# A nanobody against elongation factor 1-beta

A phenylalanine on a loop was the most distinctive residue of this site on elongation factor 1-beta from Halobacterium salinarum, offering an aromatic ring on an acidic protein. Everything said here about binding, structures and outcomes alike, comes from computational prediction rather than measurement.

Target sequence: MSKVAAVLKVMPDSPDIDLDGLEADLSESLPDGAEINGTDTEEVAFGLTALLTTVIVPDDSGGTEAVEDAFGAVDDVESVSVEEVGRL

Starting nanobody (VHH): EVQLVESGGGLVKPGGSLRLSCAASGFTYRILAMAWFRQAPGKEREFVSAIFANGSTKYVDSVKGRFTISRDNAKNSLYLQMNSLRAEDTAVYYCAALLLDLETGRSSVYWGQGTLVTVSS

Predicted starting complex, target first:
């Protein structure tokens, strides 16, 4: 069945965050059927680094909103925004 | 539109103190971080201090123990308490903010116009 891929930009609430630990927490927060397909980093400002997370969700799961909400509830996350979305 | 307005600069003797303020205003934004930079005559603008959304702070080594950054979230205001001032602290001090536009999800750094601090006998 078709799936949706999205790049989600996860902004931490400080520059001192263990980014590997944050990625693990994001992975644990995923709703059923969703998966992380890849991650990258982006330096933003003042030493703050964002995680760019590529997620894949089933097309019948209401899109990426559940993942966005889950990521936003993770400790040390200040914001989550959608950079790209596409059907697979 | 976003505005950052610094105040509190002036002339002070070595060993003295000043408190800088920066008021942020504009339409709805989320403040991800705020910072102070400074630029001495003939020099490049340099980082002084930052405060982040979780309240953590960073300082350039030359000001640690003398300067304290703080923020009043209710007023969207940033402060820099500068103690034990030295001649080398003479500079124009700039307020900067990393702001998230809640409608677009994009972030940008905005700068104030600067306030002059002169440390001289």
């Amino acid at each position: 069945m078709s799936k949706v891929a999205a790049v989600l930009k996860v902004m931490p609430d400080s520059p001192d965050i263990d980014l590997d630990g944050l990625e693990a927490d994001l992975s644990e927060s995923l709703p059923d059927g969703a998966e992380i397909n890849g991650t990258d980093t982006e330096e933003v400002a003042f030493g703050l680094t964002a995680l760019l997370t590529t997620v894949i969700v089933p097309d019948d799961s209401g899109g990426t909103e559940a993942v966005e909400d889950a990521f936003g509830a993770v400790d040390d996350v200040e914001s989550v925004s959608v950079e790209e979305v596409g059907r697979l | 539109e976003v505005q950052l307005v610094e105040s509190g600069g002036g002339l002070v003797k070595p060993g003295g103190s000043l408190r800088l303020s920066c008021a942020a205003s504009g339409f709805t934004y989320r403040i991800l971080a705020m910072a102070w930079f400074r630029q001495a005559p003939g020099k490049e603008r340099e980082f002084v201090s930052a405060i982040f959304a979780n309240g953590s702070t960073k300082y350039v080594d030359s000001v640690k123990g003398r300067f304290t950054i703080s923020r009043d979230n209710a007023k969207n205001s940033l402060y820099l308490q500068m103690n034990s001032l030295r001649a080398e602290d003479t500079a124009v001090y700039y307020c900067a903010a990393l702001l998230l536009d809640l409608e677009t999800g994009r972030s940008s750094v905005y700068w104030g116009q600067g306030t002059l601090v002169t440390v001289s006998s």

Residues are numbered sequentially along each chain, not by an antibody scheme. At the start, target Phe46 lay among the binder's Ala33, Ala35, Phe37, Phe52, Ala96, Leu98 and Val109. The binder's CDR2 loop followed the target loop from Asp13 to Asp16, while CDR1 met target Met11 and Glu78. Each round altered the best design so far, called the reference, and was compared with it. All substitutions were in the binder.

1. S56D in CDR2 and G105N in CDR3 together left the ranking about the same. Ser56 had only grazed target Ser14 and Pro15, whereas Asp56 hydrogen-bonded to Ser14 but brought its negative charge near target Asp16. Asn105 rested against target Ser81, which glycine had scarcely reached, and bonded to the backbone of Val80. Binder Arg106 gained a salt bridge to target Glu83, while binder Ala53 lost its backbone hydrogen bond to target Asp13. Gains and costs may have cancelled, and neither substitution was kept.

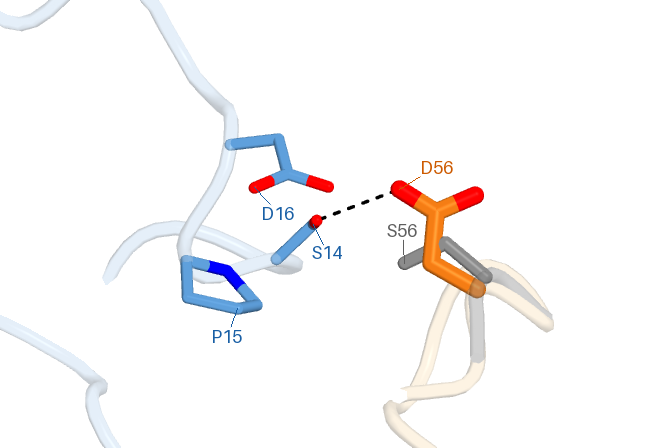
S56D is shown with the old side chain in gray, the new one in orange, and target Ser14, Pro15 and Asp16 in blue. The close-ups each come from a single predicted structure, whose polar contacts are dashed; the text follows the consensus of the predictions, so the two can differ.

2. L98V, in CDR3, ranked worse and was dropped. Leucine had lain across target Val44, Ala45 and Phe46, but valine reached only Phe46. Both are hydrophobic, so the likely cost was the shorter reach, which left the strand leading into the phenylalanine less well covered.

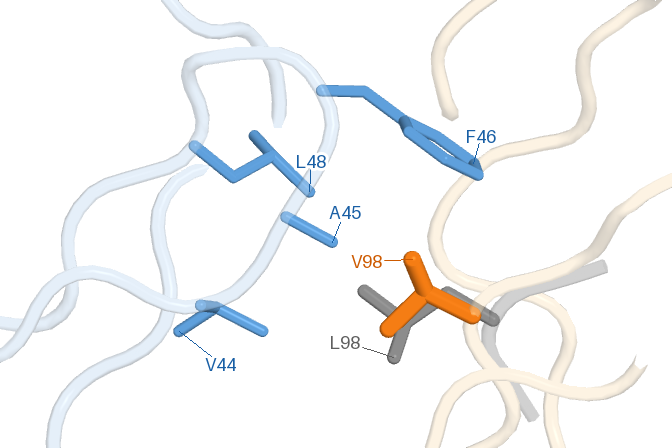
L98V is shown with target Val44, Ala45, Phe46 and Leu48.

3. With K58R in CDR2, the modelled interaction was essentially unchanged, and the reference stood. Like lysine, arginine leaned on target Pro15 and formed a salt bridge with Asp16. Either long, positively charged side chain seemed able to serve here.

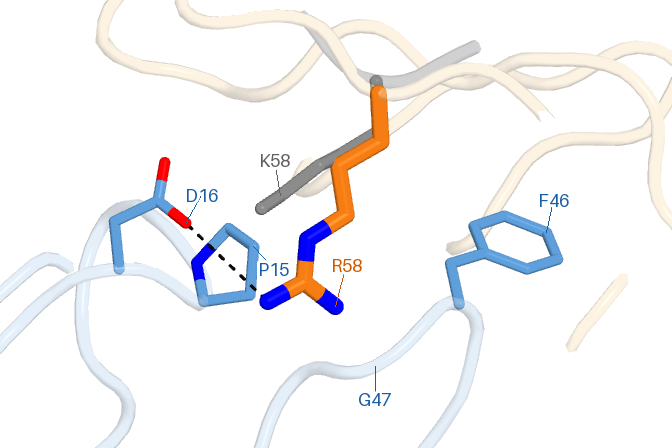
K58R appears beside target Pro15, Asp16 and Phe46.

4. R30I in CDR1, combined with F52Y in CDR2, ranked about level with the reference and was not retained. Isoleucine gave up arginine's hydrogen bond to the backbone of target Glu78 and most of the contact there. Tyr52 preserved phenylalanine's contacts with target Ser14, Pro15, Phe46 and Leu48, adding a hydrogen bond to the Phe46 backbone. Binder Ala53 lost its bond to target Asp13. The substitutions could have been individually neutral or mutually offsetting.

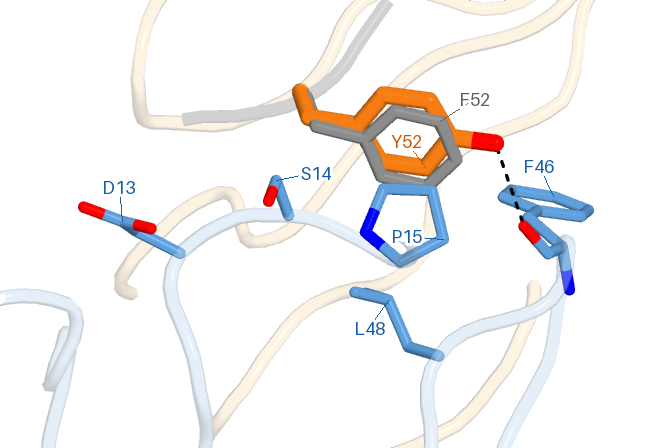
F52Y is drawn with target Ser14, Pro15, Phe46 and Leu48.

5. The design carrying N54R and K58R, both in CDR2, was predicted to bind more weakly and was set aside. Arg54 formed salt bridges with target Asp13 and Asp76, but the backbone hydrogen bonds from binder positions 53 and 54 to Asp13 disappeared. Arg58 bonded to the backbone of target Phe46 instead of pairing with Asp16. The new charge pairs apparently did not repay these losses.

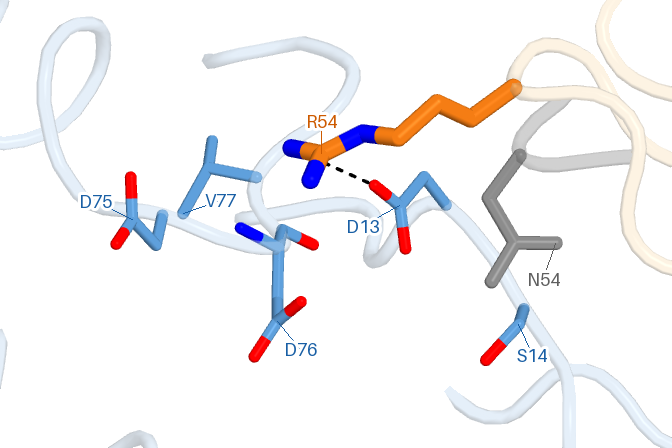
N54R is shown with target Asp13, Ser14, Asp75 and Asp76.

6. A53Y in CDR2 and L98M in CDR3 together ranked far worse and were discarded. Ala53 had touched target Asp13 and Glu78, and Leu98 had covered target Val44 through Phe46. The variant could not be placed reliably on the target, so no new contacts were available to explain the result or divide the blame.

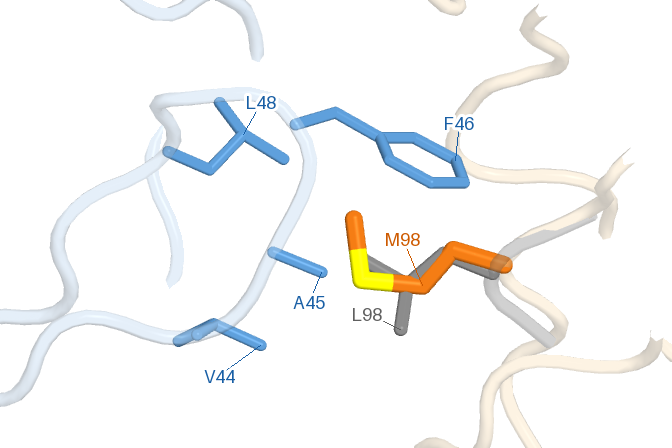
L98M is drawn with target Val44, Ala45, Phe46 and Leu48.

7. S56L weakened the modelled interaction, so serine stayed. Leucine pressed against target Ser14, Pro15 and Asp16, a loop that serine had only brushed. Meanwhile binder Ala53 lost its hydrogen bond and packing with target Asp13, and binder Lys58 came away from Pro15. A bulky hydrophobic group beside this largely polar loop may have made its contacts at its neighbours' expense.

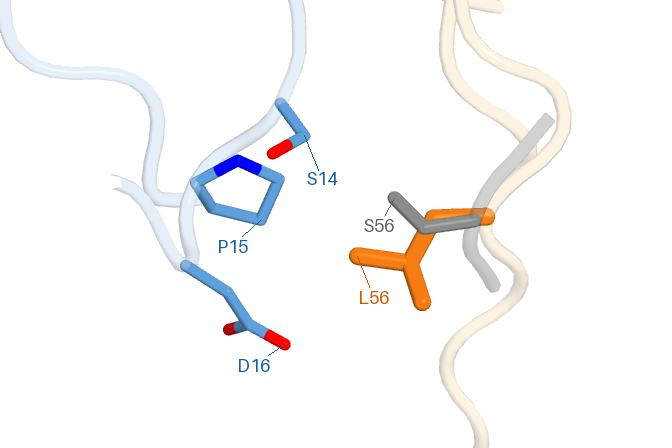
S56L appears beside target Ser14, Pro15 and Asp16.

8. N54R on its own ranked worse and was not kept. Arginine made a salt bridge with target Asp13, but asparagine's backbone hydrogen bond to that residue was lost, as was the one from binder Ala53. This substitution was therefore harmful without K58R. Main-chain pairing at position 54 seemed to matter more than complementing the target's charge.

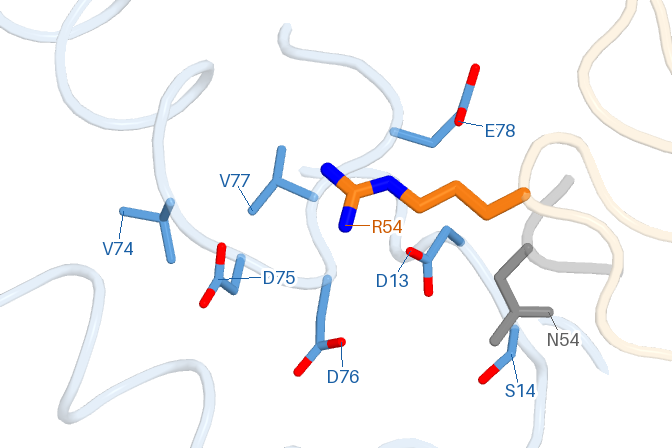
N54R is shown with target Asp13, Ser14 and the stretch from Val74 to Glu78.

9. For A53K, the prediction was weaker binding, and the reference stood. Lysine formed a salt bridge with target Glu78 but abandoned alanine's backbone bond and packing with Asp13. Binder Asn54 also lost its bond to Asp13, and binder Phe52 its contact with target Ser14. The long side chain probably disturbed the close fit of CDR2.

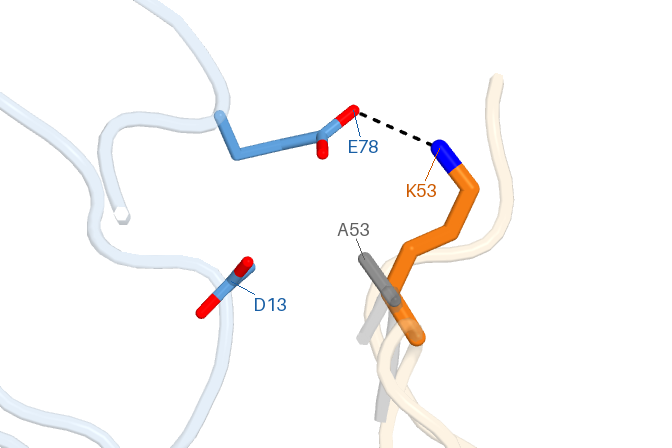
A53K is drawn with target Asp13 and Glu78.

10. R30I alone made no appreciable difference to the ranking and was not adopted. Isoleucine merely skimmed target Glu78 and Ser79, without arginine's hydrogen bond to the Glu78 backbone. Elsewhere, the backbone of binder Gly105 gained a bond to target Lys9, while binder Ala53 lost its bond to Asp13. The arginine's contacts thus appeared dispensable.

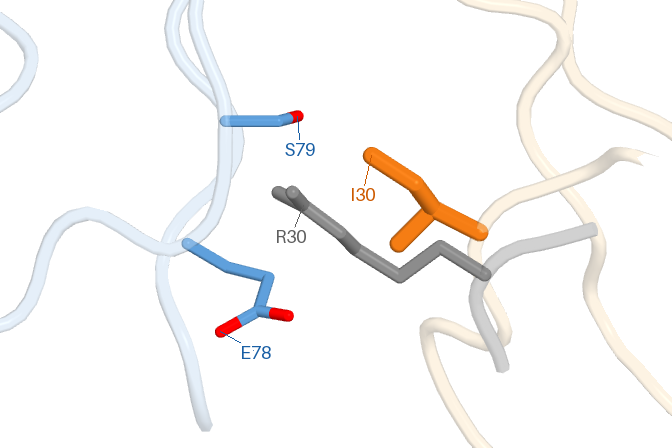
R30I appears beside target Glu78 and Ser79.

11. After K58Y in CDR2 and E103D in CDR3, predicted binding was much as before, and neither was carried forward. Tyrosine lay against target Pro15 and Asp16, replacing lysine's salt bridge with a hydrogen bond to Asp16. Position 103 had no persistent target contact with either side chain, and binder Ala53 lost its hold on target Asp13. A positive charge at position 58 did not seem essential.

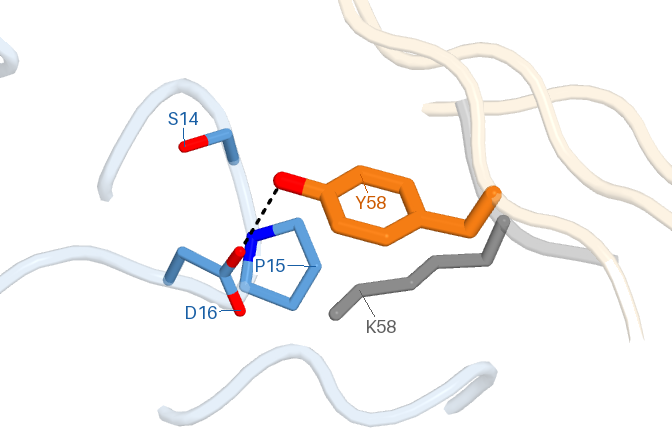
K58Y is shown with target Ser14, Pro15 and Asp16.

12. L32H, in CDR1, ranked on a par with the reference, which remained in place. Histidine kept leucine's contact with target Met11, added packing against Glu78 and hydrogen-bonded to Ser79. A polar group must shed water to make such a bond, which may explain why the added contacts brought no clear benefit.

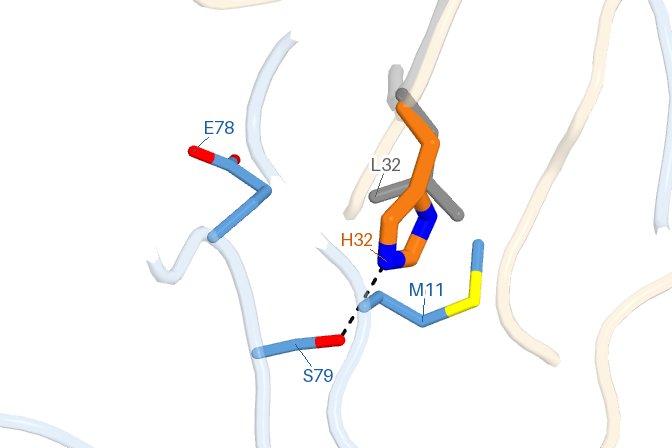
L32H is drawn with target Met11, Glu78 and Ser79.

13. With R30Y, the modelled interaction got weaker, and arginine was retained. Tyrosine still lay against target Glu78 and hydrogen-bonded to it, though no longer to its backbone, and binder Arg106 gained a salt bridge to target Glu83. These contacts did not explain the decline. Nor did the loss of charge alone, since isoleucine had been tolerated.

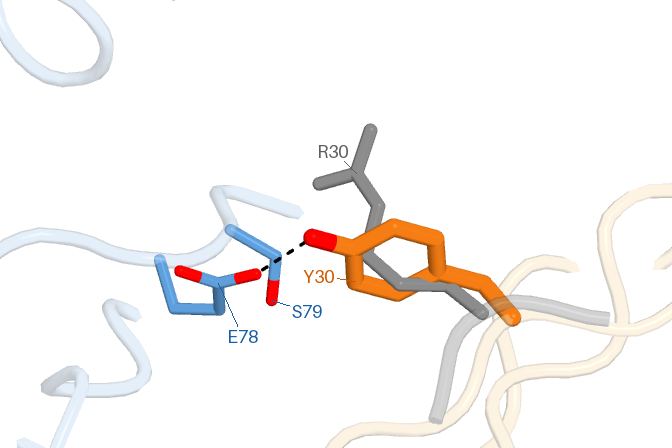
R30Y appears beside target Glu78 and Ser79.

14. F52I ranked far worse and was rejected. The phenylalanine had spanned target Ser14 and Pro15 on one side and Phe46 and Leu48 on the other. With isoleucine, no trustworthy arrangement of the complex emerged. Since a tyrosine-bearing variant had held level, the position probably needed a broad aromatic ring, for which a smaller, branched side chain was a poor replacement.

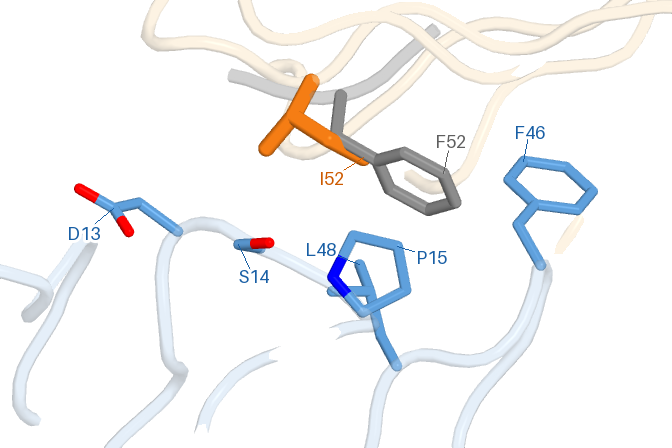
F52I is shown with target Ser14, Pro15, Phe46 and Leu48.

15. A53Y, this time alone, was predicted to bind more weakly and was dropped. Tyrosine touched target Glu78 but lost alanine's contacts with Asp13, and binder Asn54 lost its backbone bond to Asp13 too. Lysine had done much the same despite its different chemistry, suggesting that size was the problem.

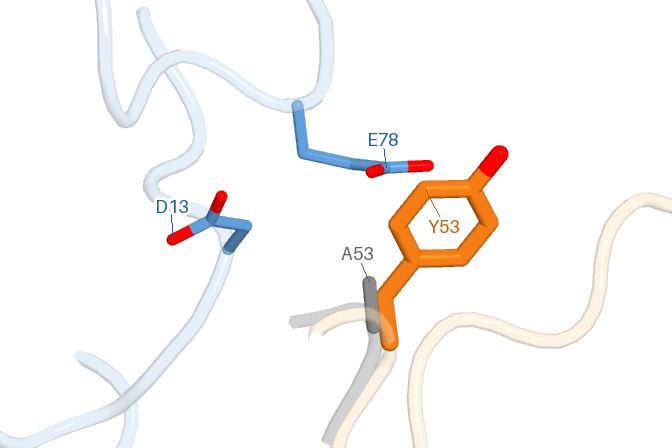
A53Y is drawn with target Asp13 and Glu78.

16. A53G ranked better and became the reference. Glycine kept the backbone hydrogen bond to target Asp13 while giving up alanine's packing against Asp13 and Glu78, so no added contact accounted for the gain. Removing the methyl group may have eased a tight fit or allowed a more comfortable backbone conformation, consistent with the results for lysine and tyrosine.

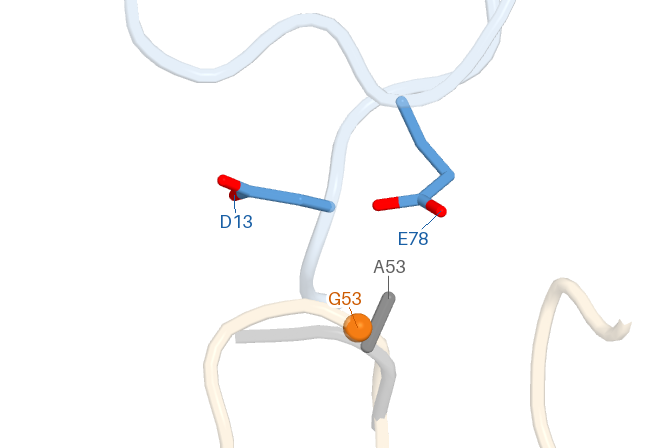
A53G appears beside target Asp13 and Glu78.

17. A97F in CDR3, added to the reference carrying A53G, made the modelled interaction slightly stronger and was kept. Like alanine, the new phenylalanine made only glancing contact with target Phe46, leaving the small gain unexplained by the interface. An effect on the shape of CDR3 was possible but not demonstrated.

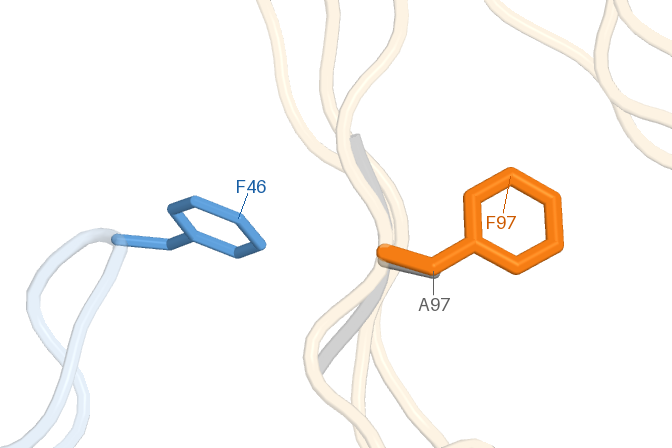
A97F is shown with target Phe46.

18. With Y29F in CDR1 and S107I in CDR3, the design was predicted to bind more tightly, and both entered the reference. Neither residue at position 29 made lasting contact with the target. Ser107 had hardly reached target Lys9 and Val44, whereas isoleucine settled against Lys9 and Met11. Hydrophobic contact with the methionine and the lysine's hydrocarbon stem was a plausible source of the gain, although the substitutions were never tested separately.

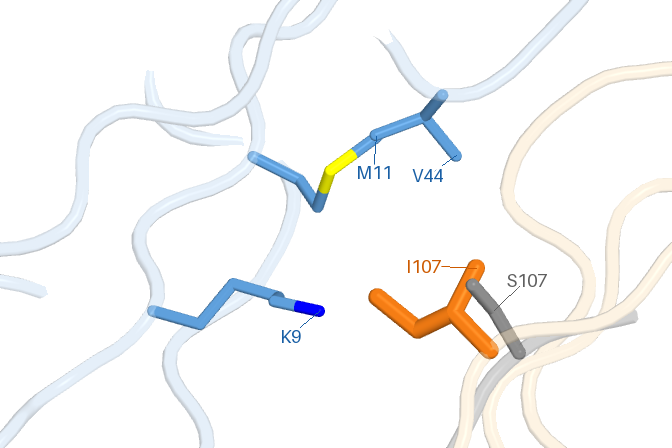
S107I is drawn with target Lys9, Met11 and Val44.

The best design overall carried Y29F, A53G, A97F and S107I. It ranked far better than the starting nanobody, and its interface was predicted with confidence.

Final sequence: EVQLVESGGGLVKPGGSLRLSCAASGFTFRILAMAWFRQAPGKEREFVSAIFGNGSTKYVDSVKGRFTISRDNAKNSLYLQMNSLRAEDTAVYYCAFLLLDLETGRISVYWGQGTLVTVSS

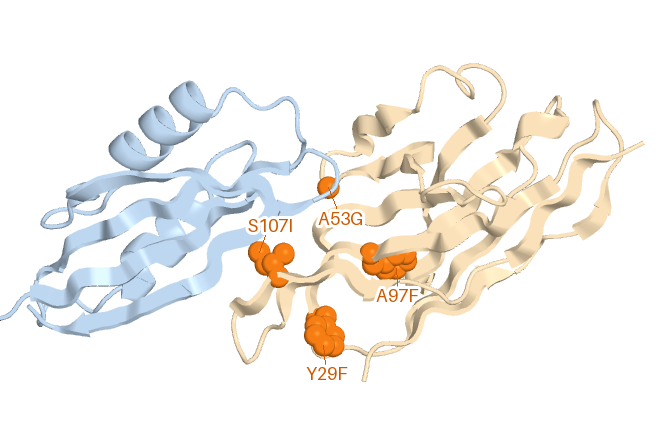
The whole final complex is shown with the target in pale blue, the binder in pale orange, and the side chains that differ from the start as orange spheres.

For this target, the predictions favored a hydrophobic pocket around Phe46, lined by binder Ala33, Ala35, Phe37, Phe52, Ala96, Leu98 and Val109. Of these, only positions 52 and 98 were varied. Position 52 appeared to need an aromatic ring, and position 98 the reach of leucine toward target Val44 and Ala45.

Beside target Asp13, the predictions favored close backbone pairing, with glycine at binder position 53 and asparagine at 54. Every variant seen to lose the backbone bond from position 54 ranked worse, whereas the bond from 53 could lapse without a clear penalty. Binder position 58 accepted lysine, arginine or tyrosine against target Pro15 and Asp16, and position 32 accepted leucine or histidine against target Met11. Binder Ile107, against target Lys9 and Met11, was favored in company with Phe29, and Phe97 helped slightly.

The predictions argued against isoleucine at binder position 52, valine at 98, large side chains at 53, arginine at 54, leucine at 56 and tyrosine at 30. Even on this acidic target, they favored preserving the backbone fit of CDR2 over adding salt bridges at its expense.